Reading a Minibinder Interface on Low Temperature Requirement C Protein

The binder covers a largely helical surface of the bacterial Low temperature requirement C protein, where aromatic and aliphatic side chains lie among polar groups able to form hydrogen bonds. The binder itself is a helical minibinder of 83 residues. All structures and effects on binding here are a prediction model's informed guesses, and none has been measured.

Target sequence: MKELVKELIQKRGVKIEDIAKLVFELQTKYLPITMDMCLEVVDSVLEKREVQNAVLTGICLDMAAEKGHMEEPLLSMLLTDEPLYGVDEILALSITNIYGSIAFTNYGYIDKTKMGIVGVINEHKNHQCNTFLDDLVSAIASAGCSKLAHNFVREQEGKSKKEREPD

Starting binder sequence: PNMHYYFELIIKFVIAMSDPEDPETKERMRKSEEAFEKFMNGEISLEEFRQIVLELFKNFEDIQDQINEMTDYMKEYEDILNQ

The two are predicted to dock like this:
Amino acid sequence: MKELVKELIQKRGVKIEDIAKLVFELQTKYLPITMDMCLEVVDSVLEKREVQNAVLTGICLDMAAEKGHMEEPLLSMLLTDEPLYGVDEILALSITNIYGSIAFTNYGYIDKTKMGIVGVINEHKNHQCNTFLDDLVSAIASAGCSKLAHNFVREQEGKSKKEREPD
Amino acid sequence: PNMHYYFELIIKFVIAMSDPEDPETKERMRKSEEAFEKFMNGEISLEEFRQIVLELFKNFEDIQDQINEMTDYMKEYEDILNQ
């Protein structure tokens, strides 16, 4: 399942590395992290069945809309990225809700700023339907941010106060 | 870094939920940063910092909730440091 989901994401023009770069850019100012750590948390997020199902659903809907395999009015809503549709955000929230408010905040921030690969997806000119894709990519990166921060908090709790800070 | 991390999540949420180019929003963010620096320097308590920032964003209910949640995380970290 995870490998199929990764293949679908790449089919839509997004590398897993692009998602990991979002995690890195959001967190590197505050946490001493590496790209390898970012790749690991993204991979871990993609292991969750709830995430896999959300990605499958959203990408398949985007692709079906591109092919015209969808009834009106939903076809036009997806092809035009209708602002009041909102189901794409709800699907993205199914991912961020697993990981809590840190994920939700970073998802909103990515959406507002159009960071990295999300900006590229948003500026797409090639008639690719990306109604769900940008939200899903943002949610996965944001979930990775939350998981990475949680891992870091556990590391700090595992150290004595005396051993935690070099002078 | 844990205090700065949670403060920056407040700022990210303000950016996500408002127009960050609005001069009033920029001034509210600047004043929040000033208050956070005073807290980090020991000039004001965490609760005093919380109340300052809650007042700055009093008309933004979702931002109020985020401020409370992030300052709760800050308190948890502060409690760890005092053990």

Each round makes one or more swaps in the parent sequence, meaning the best binder so far, and is judged against it.

Q: Is Y6R/E69S favourable or unfavourable for binding?

A: Strongly unfavourable, as predicted. Binder Tyr6 in helix 1 only grazes target Val153, while binder Glu69 in helix 4 hydrogen-bonds to target Ser101. The variant cannot be placed reliably on the target. A charge beside valine or a serine too short to reach its partner could be responsible, but the effects cannot be separated.

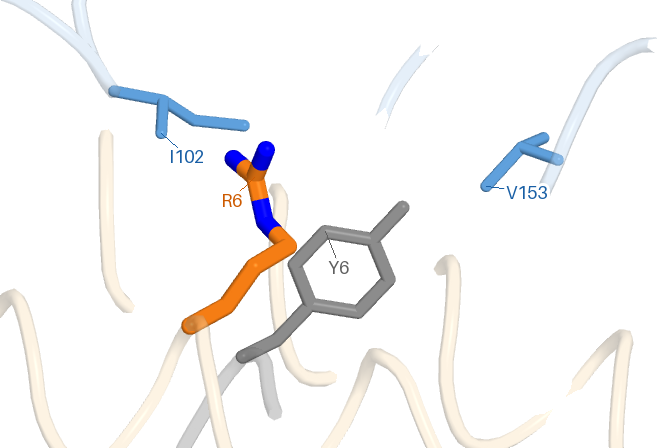
Y6R beside target Ile102 and Val153, with the old side chain gray, the new one orange and target residues blue. The close-ups each come from a single predicted structure, whose polar contacts are dashed; the text follows the consensus of the predictions, so the two can differ.

Q: What does Y5T/M70L do to target engagement?

A: Engagement is predicted to be much weaker. Binder Tyr5 in helix 1 hydrogen-bonds to target Gln27 and rests against Gln27, Tyr30 and Ala149, whereas binder Met70 in helix 4 merely brushes target Ser101. No dependable binding geometry emerges. Threonine probably cannot fill the ring's space, though M70L may contribute.

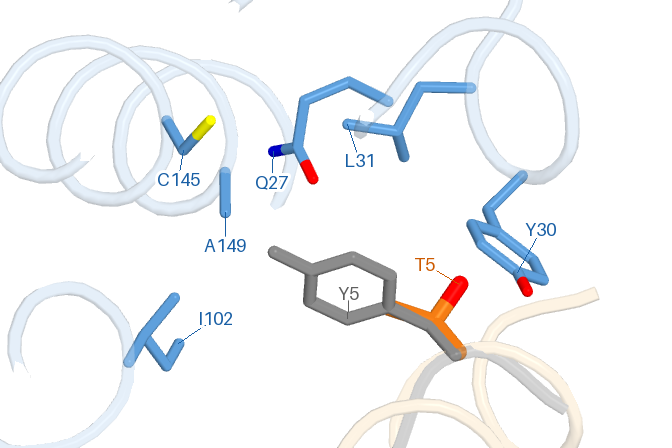
Y5T overlaid on the parent's pose, with target Gln27, Tyr30, Leu31 and Ala149.

Q: How would E69R change the interaction with the target?

A: It would be expected to weaken it greatly. Arginine replaces the binder carboxylate that bonds to target Ser101 with a longer, positive hydrogen-bond donor, and the binder's placement becomes uncertain. Together with the earlier serine variant, this suggests that the site prefers an acceptor with glutamate's reach.

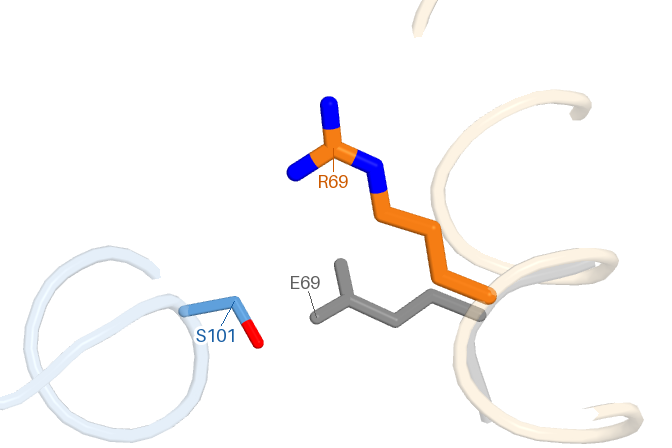
E69R overlaid on the parent's pose, with target Ser101.

Q: Does E8Y help or hinder binding?

A: It hinders predicted binding severely. Binder Glu8 in helix 1 lies against target Tyr30 and hydrogen-bonds to it. The variant finds no convincing position, perhaps because a bulky ring cannot reproduce the carboxylate's bonding geometry.

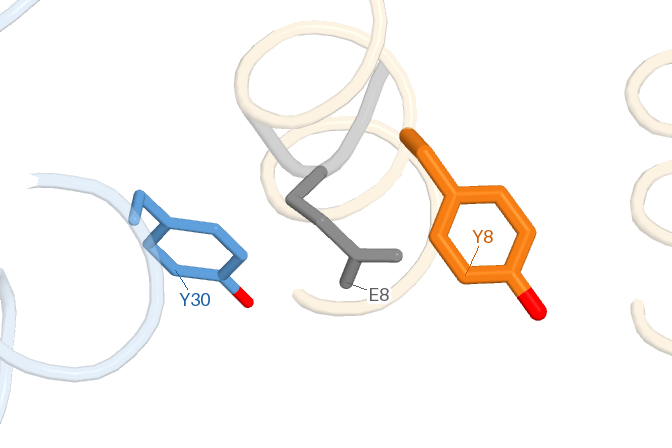
E8Y overlaid on the parent's pose, with target Tyr30.

Q: What consequence does E8R have for target engagement?

A: Far weaker engagement is predicted, again without a trustworthy arrangement. Arginine is flexible and polar, but it reverses the charge facing target Tyr30. Both replacements lack glutamate's ability to accept a strong hydrogen bond, which may be what matters.

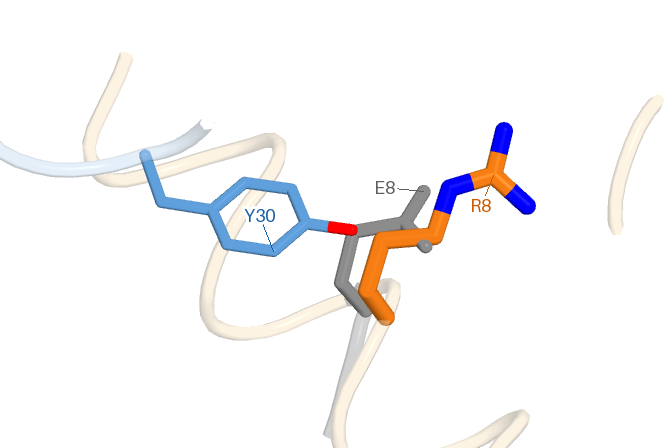
E8R beside target Tyr30.

Q: How would L9V/S18D alter the interaction?

A: It would weaken it, according to the model. Binder Leu9 in helix 1 nestles against target Ile102 and Thr105, and binder loop residue Ser18 bonds through its backbone to target Lys112. The variant's contacts are uncertain. Valine may be too short, or aspartate may disturb the loop.

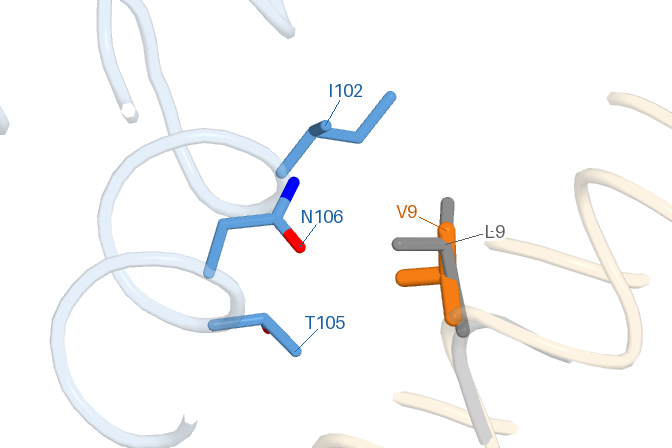
L9V beside target Ile102, Thr105 and Asn106.

Q: Is D19L favourable or unfavourable for binding?

A: Very unfavourable in the prediction. Binder Asp19 sits in a loop and has no persistent target contact, yet the leucine variant has no well-defined placement. The contacts do not explain this, although aspartate may help shape the loop. The starting design remains the parent sequence.

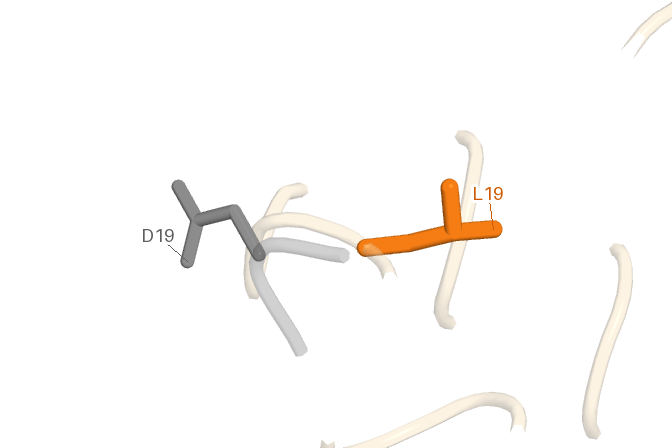
D19L overlaid on the parent's pose, with no target residue close enough to draw.

Q: What does N2M mean for target engagement?

A: Stronger engagement is predicted, and the swap joins the parent sequence. Binder Asn2 in helix 1 makes no lasting contact, whereas Met2 settles against target Phe152 and Val153. A flexible, nonpolar side chain plausibly suits this hydrophobic patch. Binder Tyr5, Glu69 and Tyr73 also gain packing against target Leu31, Ser101 and Ile102, respectively.

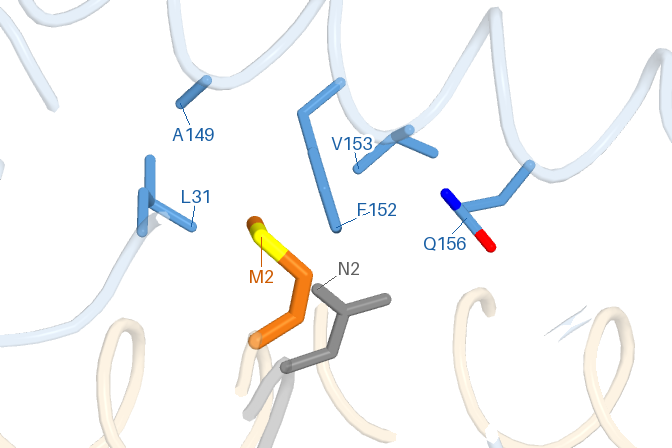
N2M beside target Leu31, Ala149, Phe152, Val153 and Gln156.

Q: How would Y5F change the interaction with the target?

A: It would weaken the modelled interaction. Binder Phe5 still meets target Gln27, Ile102 and Ala149, but loses the hydrogen bond to Gln27 and contact with Tyr30 and Leu31. Binder Met2 picks up target Leu31, while binder Glu69 loses its packing against target Ser101. The tyrosine hydroxyl seems both to bond and to orient the ring, and Tyr5 stays.

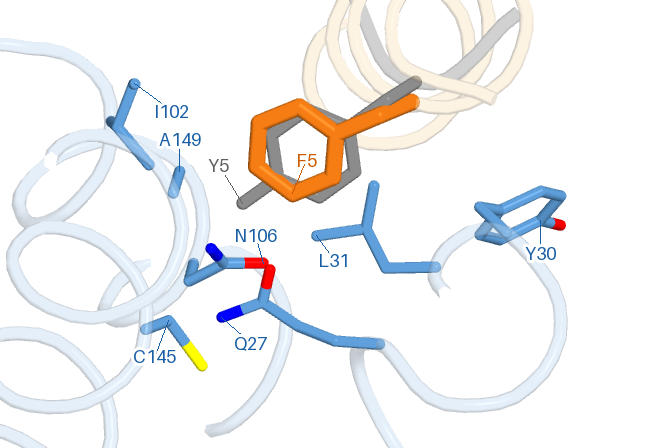
Y5F among target Gln27, Tyr30, Leu31, Ile102 and Ala149.

Q: Does H4Y work for or against binding?

A: Heavily against it, by prediction. Binder His4 in helix 1 leans on target Tyr30, and with tyrosine there the complex has no reliable geometry. The larger ring may crowd a target residue that binder Tyr5 and Glu8 also touch.

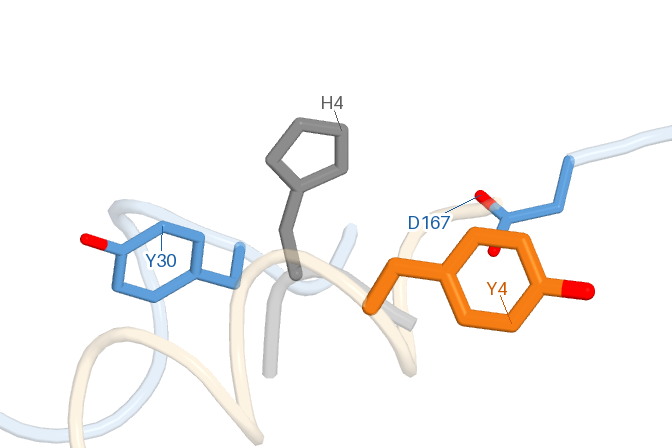
H4Y overlaid on the parent's pose, with target Tyr30 and Asp167.

Q: What follows from I15L/I80A for target engagement?

A: Much weaker engagement is expected. Binder Ile15 in helix 1 rests on target Tyr109, and binder Ile80 in helix 4 on target Glu157. Leu15 and Ala80 only skim target Lys112 and Ser160, respectively, and binder Tyr77 loses target Gln156. Altered branching and reduced bulk could each loosen the fit, so neither swap takes the blame alone.

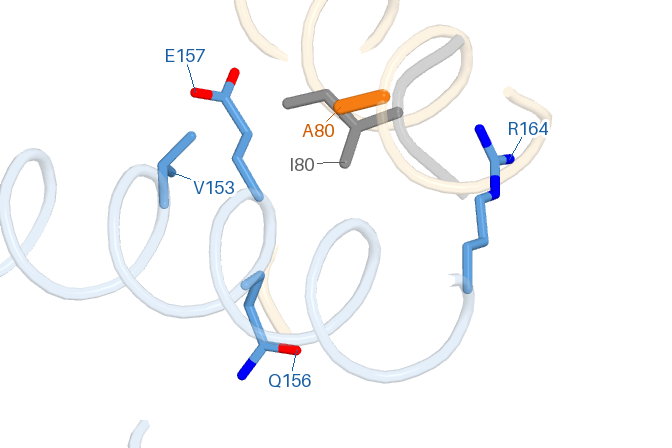
I80A beside target Val153, Gln156, Glu157 and Arg164.

Q: How would N82L affect the interaction?

A: It likely wouldn't change it, the model suggests. Neither side chain at this position, late in binder helix 4, holds a contact with the target, so the added hydrophobic surface presumably has no partner. Binder Glu69 loses packing against target Ser101 without evident cost. The parent sequence keeps Asn82.

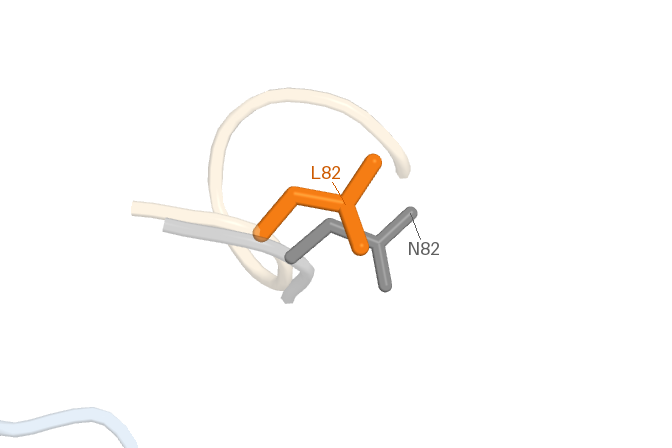
N82L, with no target residue close enough to draw.

Q: Is P1S favourable or unfavourable for binding?

A: Favourable, as predicted, and it is carried forward with N2M. At the binder's N-terminus, Pro1 touches target Phe152. Ser1 instead forms a backbone-to-backbone hydrogen bond with target Tyr30, and both touches and bonds to target Asp167. Removing the proline ring may free the terminus for these polar contacts. Binder Tyr77 also gains target Val153, while binder Glu69 loses packing against target Ser101.

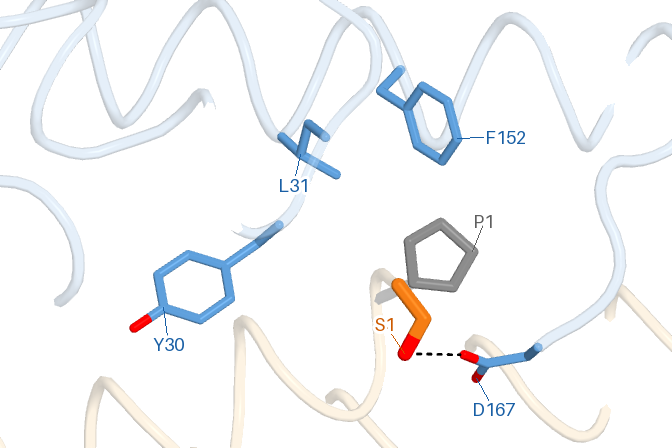
P1S beside target Tyr30, Leu31, Phe152 and Asp167.

Q: What does L81F do to target engagement?

A: No real change is predicted. Binder Leu81 in helix 4 lies against target Arg164, which Phe81 only brushes. That contact apparently contributes little, and the swap is not kept.

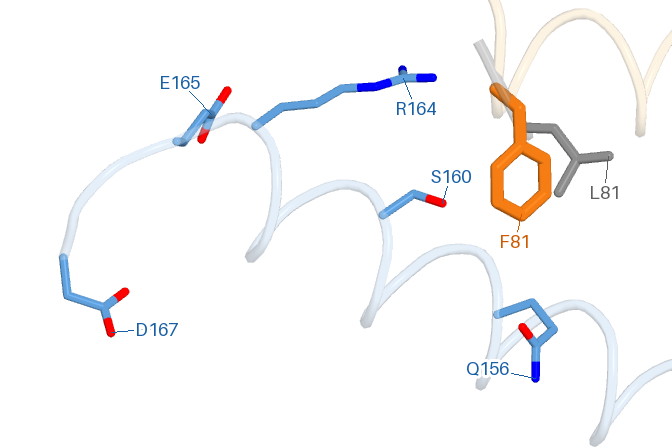
L81F beside target Gln156, Ser160, Arg164, Glu165 and Asp167.

Q: How would Y77D change the interaction with the target?

A: It would be expected to weaken it. Binder Tyr77 in helix 4 covers target Val153 and Gln156, while the short, charged aspartate sustains no contact. Binder Met2 and Met3 also lose target Val153 and Asp167, respectively, and the backbone of binder Ile80 loses its bond to target Arg164. The ring probably helps seat this whole region, and it stays.

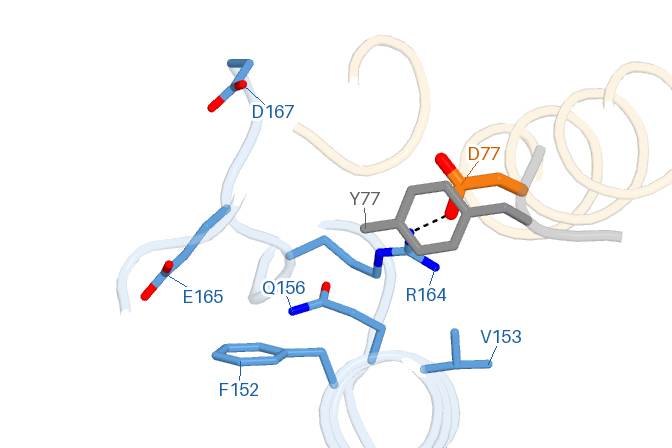
Y77D beside target Phe152, Val153, Gln156 and Arg164.

Q: Does K12R/A16I help or hinder binding?

A: It helps predicted binding, and both helix 1 swaps enter the parent sequence. Like Lys12, binder Arg12 bonds to target Asn106 and lies against Tyr109. It also rests on target Leu26 and bonds to its backbone, a bond that lysine makes in the starting design but not in the immediate parent. Binder Ala16 touches only target Gly108, whereas Ile16 also reaches Thr105 and Tyr109. Binder Tyr5 gains a bond to target Asn106 but leaves Ile102 and Ala149. Both larger side chains plausibly fill the interface better, though neither is tested alone.

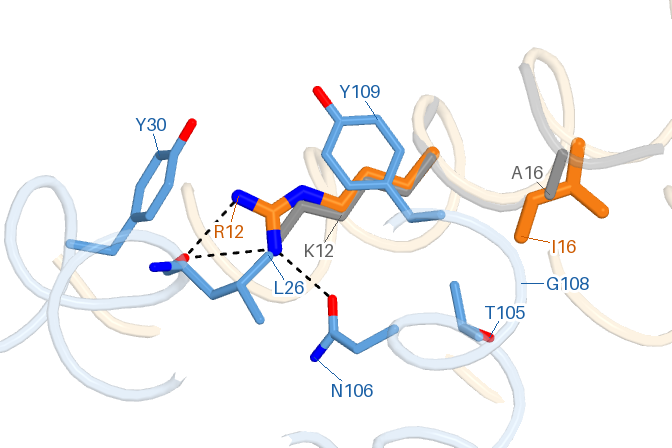
K12R/A16I beside target Leu26, Thr105, Asn106, Gly108 and Tyr109.

Q: What consequence does R12Y have for target engagement?

A: Weaker engagement is predicted, so Arg12 stays. Binder Tyr12 retains target Tyr109 but loses the bonds to Leu26 and Asn106, and binder Ser18 loses its bond to target Lys112. Binder Tyr5 trades target Leu31 for Ile102 and Ala149, and binder Leu81 gains target Asp167. This packing apparently cannot replace a long, flexible hydrogen-bond donor.

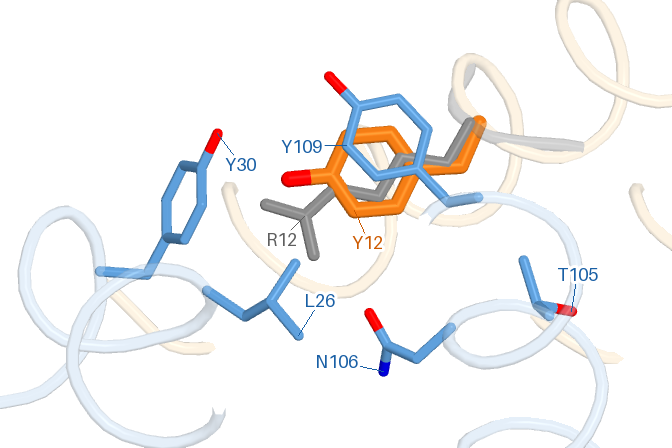
R12Y beside target Leu26, Tyr30, Thr105, Asn106 and Tyr109.

The best design overall carries P1S/N2M/K12R/A16I. It is predicted to bind far better than the start, and its interface is modelled with confidence.

Final binder sequence: SMMHYYFELIIRFVIIMSDPEDPETKERMRKSEEAFEKFMNGEISLEEFRQIVLELFKNFEDIQDQINEMTDYMKEYEDILNQ

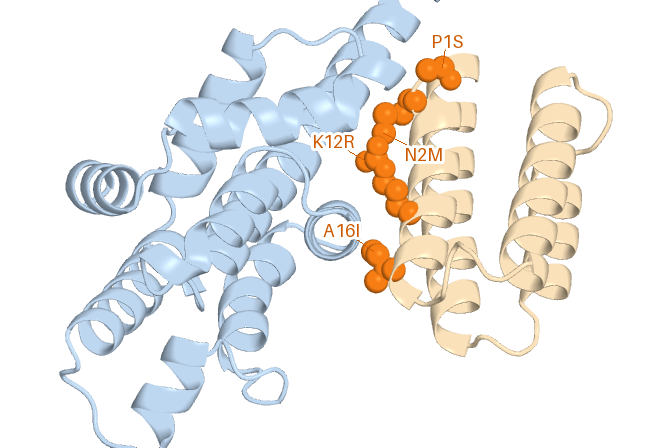
The whole final complex, with the target pale blue, the binder pale orange and side chains that differ from the start as orange spheres.

The predictions favour a binder whose helix 1 carries most of the interface. Around target Gln27 and Tyr30, they prefer histidine at binder position 4, tyrosine with its hydroxyl at 5 and glutamate at 8. Position 12 calls for a long donor such as arginine to reach target Leu26 and Asn106. Nonpolar binder residues Leu9, Phe13, Ile15 and Ile16 cover the target helix from Ile102 to Tyr109. At the binder's tip, serine at 1 offers a backbone bond, and methionine at 2 covers target Phe152 and Val153.

On helix 4, the favoured design keeps polar Gln66 and Glu69 for target Thr105 and Ser101, and bulky Tyr77 and Ile80 for target Val153, Gln156 and Glu157. The predictions argue against reversing the charge at binder positions 8 or 69, placing tyrosine at 4, 8 or 12, shrinking the main packing residues, or putting leucine at loop position 19. Extra hydrophobic bulk at 81 or 82 brings no expected gain.